The target is a bacterial PepSY domain-containing protein.

Target sequence: MDEVRTELAAKTLAKVFAVAEFGVTESAITIINTMPVTGAIIAKHSYSIELSVMHNNGTWKSHQLAVDVKSGNVTLIY

Starting minibinder sequence: SEEEEELVEAMILALENFKKNGPTNIKPVIEFLISELKKMGGVSKKAVKKLEKVLKDFKDDDKDAIEKAIKILKKLLKELA

All structures and outcomes described here are computational predictions, and none has been measured.

Round 1 applies L7D, F18L and K39N to the starting design, the initial baseline. In the binder's first helix, Leu7 rests on target Thr12, and Phe18 on target Val16 and Ala20; Lys39, in the second helix, grazes target Glu26. The combination is predicted to be strongly deleterious. No reliable binding mode emerges, possibly because two hydrophobic contacts are weakened at once.

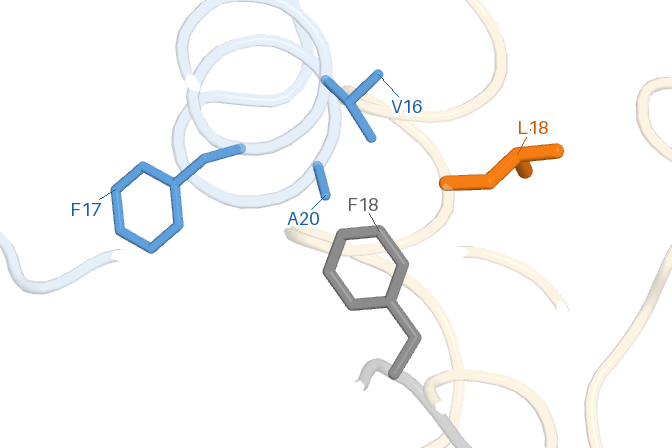
F18L overlaid on the baseline pose near target Val16, Phe17 and Ala20, with the old side chain gray, the new one orange and target residues blue. The close-ups each come from a single predicted structure, whose polar contacts are dashed; the text counts only contacts that most of the models share.

Round 2 pairs L13S with F18W. Binder Leu13 lies against target Ser71 and Gly72, and Phe18 against target Val16 and Ala20. The pair is predicted to be deleterious. Tryptophan keeps both partners, but serine hardly reaches its own, and binder Asn17 loses its hydrogen bond to the target Ser71 backbone. The smaller residue may leave this edge undersupported.

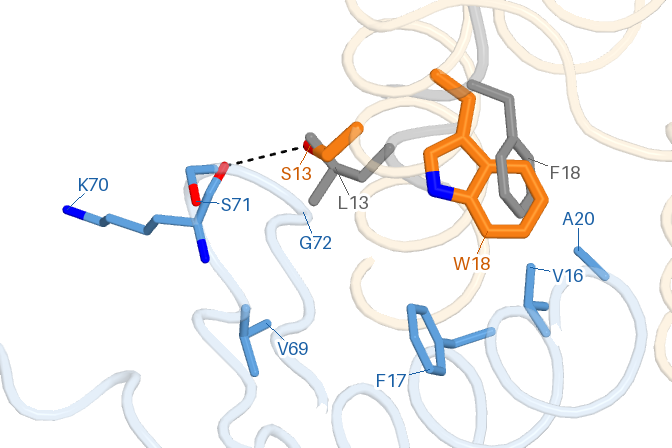
F18W and L13S beside target Val16, Ala20, Ser71 and Gly72.

Round 3 combines A14V, F18Y and F32T. Binder Ala14, Phe18 and Phe32 all touch target Val16, with Phe18 also meeting Ala20 and Phe32 spanning Lys15, Val19 and Glu26. The predicted effect is deleterious. Valine adds target Leu13, but tyrosine loses Ala20 and threonine retains only Glu26, so reduced coverage of the target helix probably outweighs the gain.

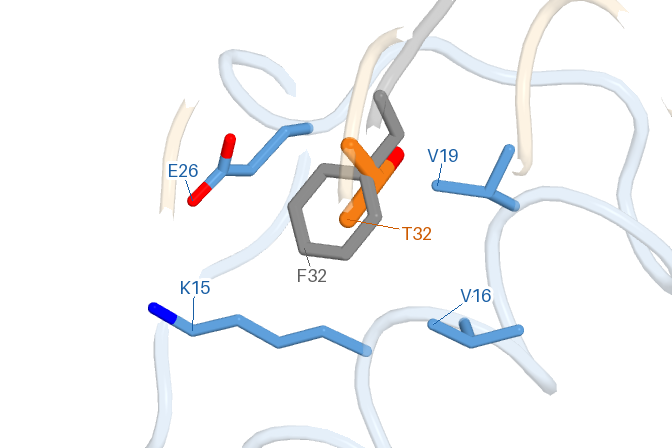
F32T with target Lys15, Val16, Val19 and Glu26.

Round 4 introduces A14E and P28R. Binder Ala14 touches target Val16, while Pro28, in the second helix, only brushes target Val19. These swaps are predicted to be beneficial, and both enter the baseline. Binder Glu14 reaches target Leu13, Val16 and Gly72, and Arg28 lies along target Gly23 and Val24, hydrogen-bonding to the Gly23 backbone. Both longer side chains appear to engage surface their predecessors could not reach.

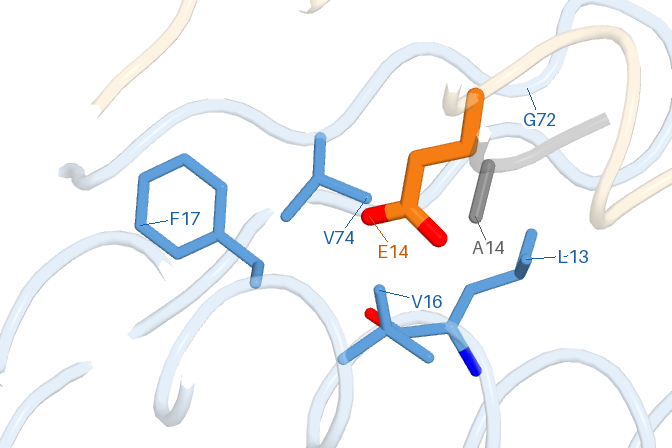
A14E among target Leu13, Val16, Phe17 and Gly72.

Round 5 makes E6M, L13R and E14D in the first helix. Binder Glu6 skims target Arg5 and Thr6, Leu13 contacts target Ser71, and Glu14 contacts target Leu13, Val16 and Gly72. The set is predicted to be strongly deleterious. The binder cannot be placed with confidence. Aspartate is shorter and less helix-friendly than glutamate, and arginine replaces nonpolar packing with a charge; either could contribute.

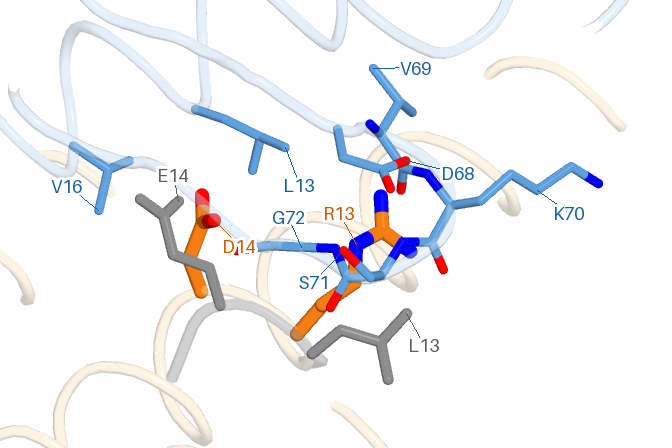
E14D and L13R overlaid on the baseline pose near target Leu13, Val16, Ser71 and Gly72.

In round 6 the swaps are E6V, L7I and V29A. Binder Glu6 has only marginal contact with target Arg5 and Thr6, Leu7 sits on target Ala9 and Thr12, and Val29 on target Val19 and Ala20. The result is predicted to be beneficial, and all three are carried forward. Binder Val6 nestles against target Arg5, Leu8 and Ala9, and Ile7 meets Leu8, while Ala29 largely withdraws. Better nonpolar packing near the target's N-terminus is a plausible cause.

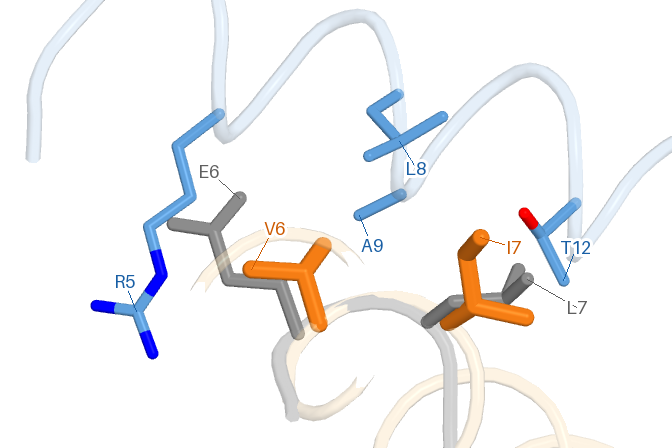
E6V and L7I near target Arg5, Leu8, Ala9 and Thr12, with the old binder overlaid on the new pose.

Round 7 tests F18I, R28K and F32L. Binder Phe18 covers target Val16, Phe17 and Ala20; Arg28 contacts target Val19, Gly23 and Val24; and Phe32 spans target Lys15, Val16, Val19 and Glu26. Together they are predicted to be strongly deleterious. Leucine and lysine keep those neighbors, but the hydrogen bond to target Gly23 disappears and isoleucine makes only glancing contact. These losses likely outweigh a new salt bridge between binder Glu36 and target Lys15.

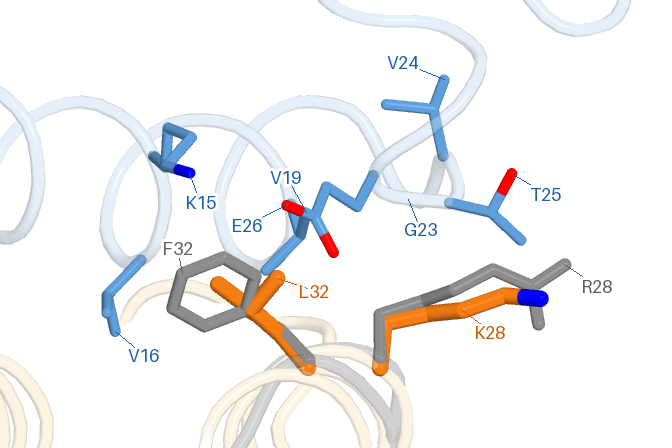
F32L and R28K with target Lys15, Val16, Val19, Gly23 and Glu26.

Round 8 brings E9K, E14G and A29F. Binder Glu9 has no stable partner on the target, Glu14 leans on target Leu13 and Val16, and Ala29 lightly touches target Val19 and Ala20. The prediction is strongly deleterious, with no dependable pose. Glycine removes packing and tends to destabilize helices, while phenylalanine may be too bulky for position 29.

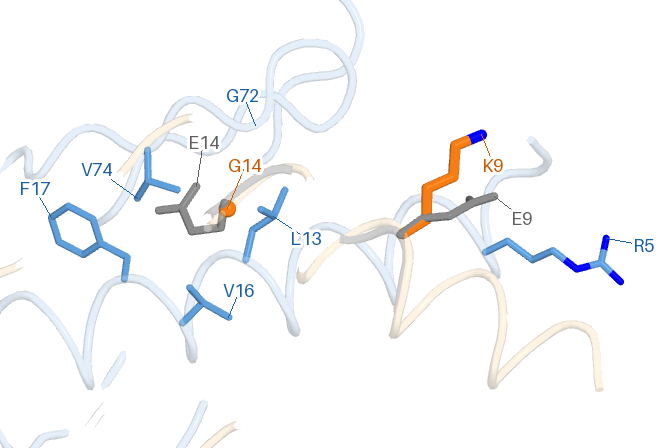
E14G and E9K with target Arg5, Leu13 and Val16.

Round 9 joins E14Q with E36K. Binder Glu14 contacts target Leu13 and Val16, and Glu36 lies close to the similarly charged target Glu26. The change is predicted to be neutral, and the baseline stays. Glutamine preserves the packing and hydrogen-bonds to the target Leu13 backbone, suggesting that position 14 needs no charge. Lysine removes the repulsion but scarcely meets Glu26, which loses its polar bonds to binder Ser35 and Lys39.

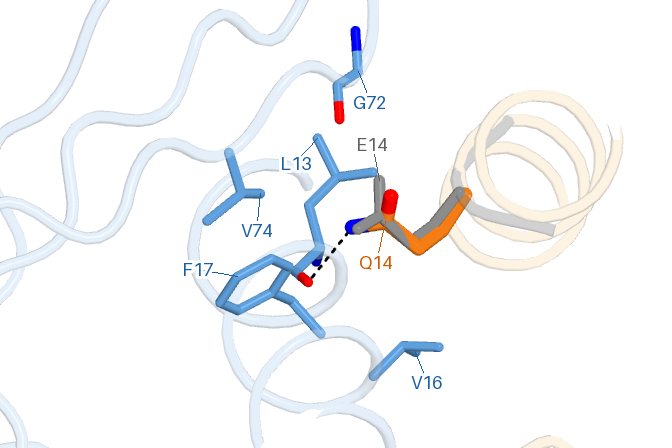
E14Q beside target Leu13, Val16 and Phe17.

Round 10 applies V6E and E14M. Binder Val6 sits against target Arg5, Leu8 and Ala9, and Glu14 against target Leu13 and Val16. This pair is predicted to be strongly deleterious. Methionine keeps both partners, whereas the restored glutamate gives up Leu8 and Ala9, keeping Arg5 and hydrogen-bonding to the target Thr6 backbone. This fits a nonpolar preference at position 6, although methionine may share responsibility.

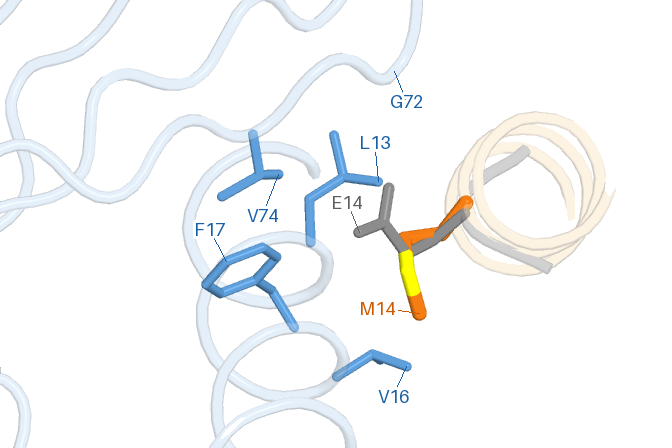
E14M beside target Leu13, Val16 and Phe17.

Round 11 examines N17Y and R28H. Binder Asn17 hydrogen-bonds to the backbone of target Ser71 and Gly72, and Arg28 to that of Gly23 while touching Val19 and Val24. The swaps are predicted to be deleterious. Tyrosine shifts to target Gly72 and Asn73, hydrogen-bonding to the latter, and histidine loses Val24 and the Gly23 bond. The rings seem to be poor substitutes for the original backbone-binding groups.

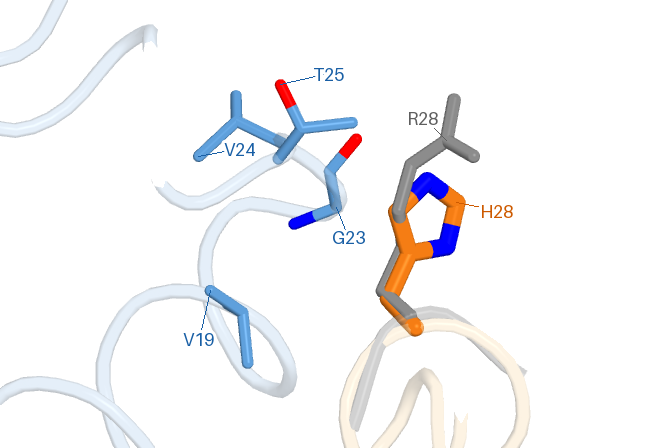
R28H near target Val19, Gly23 and Val24.

Round 12 comprises E2K, F32Y and L33I. Binder Glu2 forms a salt bridge with target Arg5, Phe32 covers target Lys15, Val16, Val19 and Glu26, and Leu33 has no persistent target contact. The trio is predicted to be beneficial and joins the baseline. Tyrosine keeps the same partners, lysine rests against Arg5 without a salt bridge, and isoleucine stays off the interface. The contacts do not explain the gain.

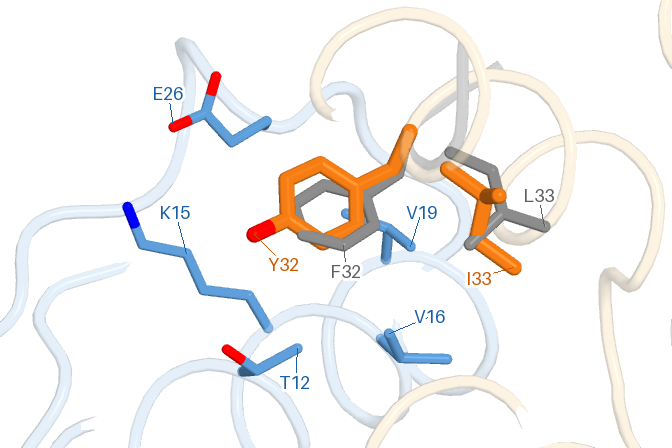
F32Y and L33I with target Lys15, Val16, Val19 and Glu26.

Round 13 makes M11Y and N25K. Binder Met11 grazes target Thr12 and Val16. Asn25, in the loop between the first two helices, touches target Ala20 and Gly23 and shares a main-chain hydrogen bond with Ala20. The outcome is predicted to be deleterious. Tyrosine packs more fully, but lysine loses Gly23 and the hydrogen bond, and binder Ala10 leaves target Ala9. Either swap may disturb the fit.

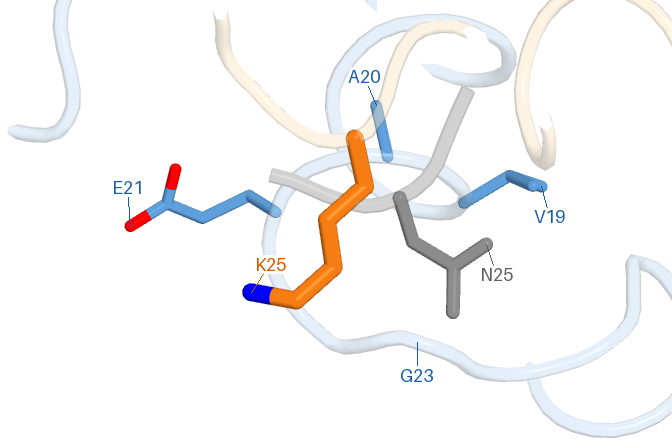
N25K near target Val19, Ala20 and Gly23.

Round 14 combines I7D, A10L and Y32Q. Binder Ile7 touches target Leu8, Ala10 sits against target Ala9, Thr12 and Leu13, and Tyr32 spans target Lys15, Val16, Val19 and Glu26. These swaps are predicted to be strongly deleterious, leaving no credible complex. Leucine may overfill the space at position 10, though aspartate in the helix and loss of the aromatic ring could also matter.

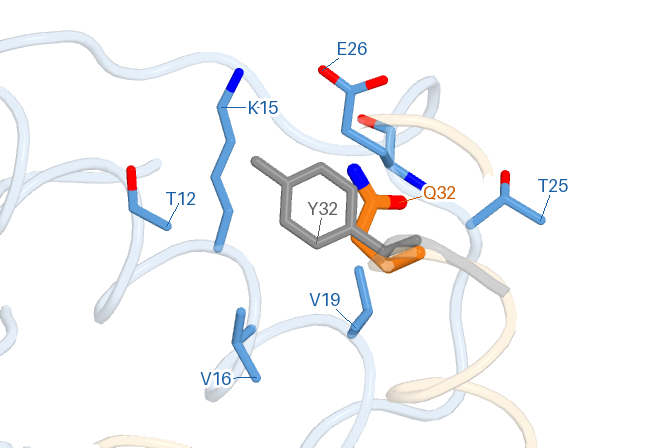
Y32Q overlaid on the baseline pose near target Lys15, Val16, Val19 and Glu26.

Round 15 tests A10L with N25L and R28S. Binder Ala10 faces target Ala9, Thr12 and Leu13, while Asn25 and Arg28 bond to the target backbone at Ala20 and Gly23, respectively. The predicted effect is strongly deleterious. The binder's placement is again uncertain. The recurrence of A10L supports crowding as a cause, but both loop-binding residues also change.

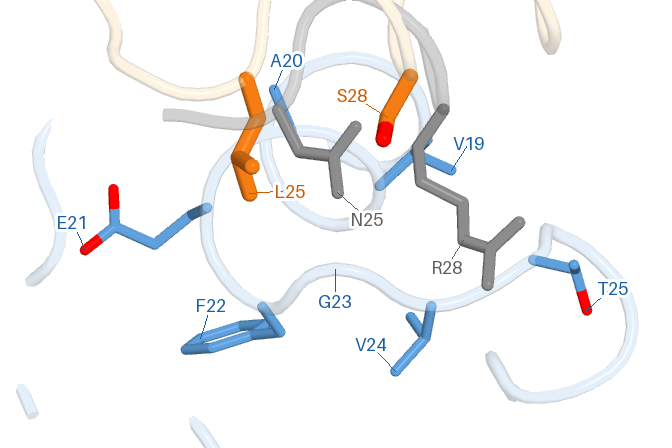
N25L and R28S with target Val19, Ala20, Gly23 and Val24.

Round 16 pairs M11Y with A81Q. Binder Met11 brushes target Thr12 and Val16, and the C-terminal Ala81 makes no lasting target contact. This variant is predicted to be deleterious. Gln81 remains uninvolved, so tyrosine is the likelier cause. It presses on Thr12 and Val16 while binder Ala10 again loses target Ala9, suggesting that its bulk displaces the helix.

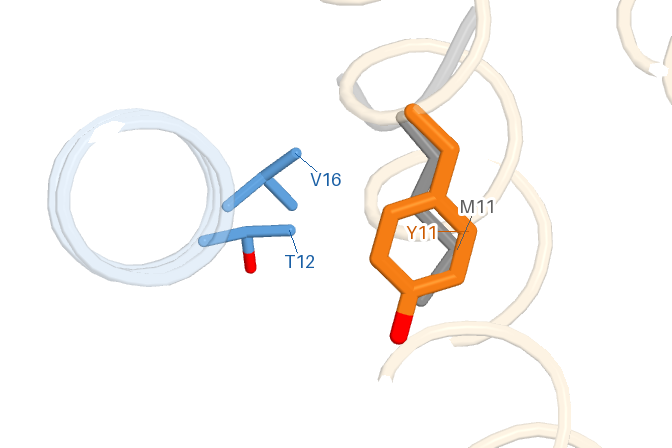
M11Y beside target Thr12 and Val16.

Round 17 introduces E3D, I7E and N25D. Binder Glu3 and Ile7 both touch target Leu8, and Asn25 holds target Ala20 and Gly23. The set is predicted to be neutral and is not adopted. These contacts persist, and binder Asp3 adds a salt bridge to target Arg5. Position 7 thus appears to tolerate charge, and aspartate, shaped like asparagine, preserves the main-chain bond to Ala20.

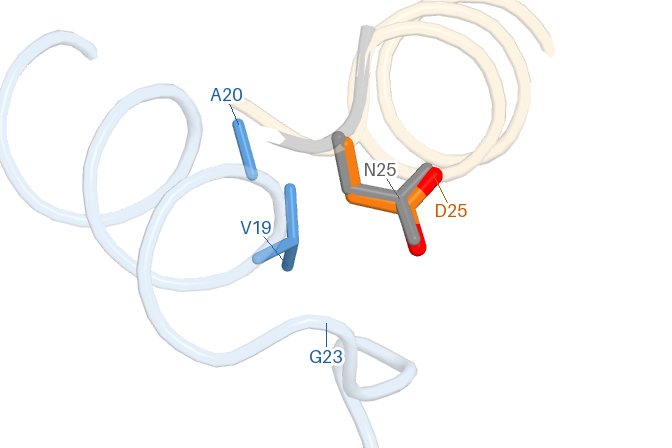
N25D near target Val19, Ala20 and Gly23.

The best design is the round 12 baseline, carrying E2K, E6V, L7I, A14E, P28R, V29A, F32Y and L33I. It is predicted to be far better than the start, with a confidently modelled interface.

Final sequence: SKEEEVIVEAMILELENFKKNGPTNIKRAIEYIISELKKMGGVSKKAVKKLEKVLKDFKDDDKDAIEKAIKILKKLLKELA

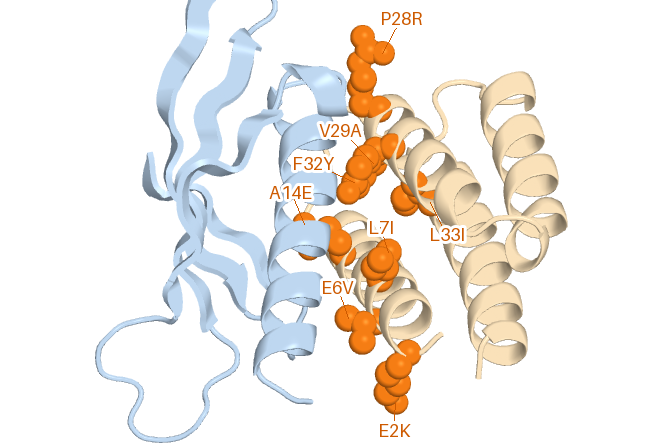
The final complex, with the target pale blue, the binder pale orange and side chains that differ from the start as orange spheres.

The predictions favor close packing along the target helices from Arg5 to Ala20, flanked by hydrogen bonds to the target backbone, although every round changes several residues and single-position preferences remain inferences. On the binder, they favor valine at 6 against target Leu8 and Ala9, a small alanine at 10, leucine at 13 and glutamate or glutamine at 14. Phenylalanine at 18 and tyrosine or phenylalanine at 32 cover the patch around target Val16. Asn17 bonds to target Ser71 and Gly72, asparagine or aspartate at 25 to Ala20, and Arg28 to Gly23.

The predictions disfavor added bulk at binder positions 10 and 11, glutamate at 6, aspartate at 7, aspartate or glycine at 14, non-aromatic residues at 18 or 32, and swaps that give up the backbone hydrogen bonds. New salt bridges bring no clear predicted gain.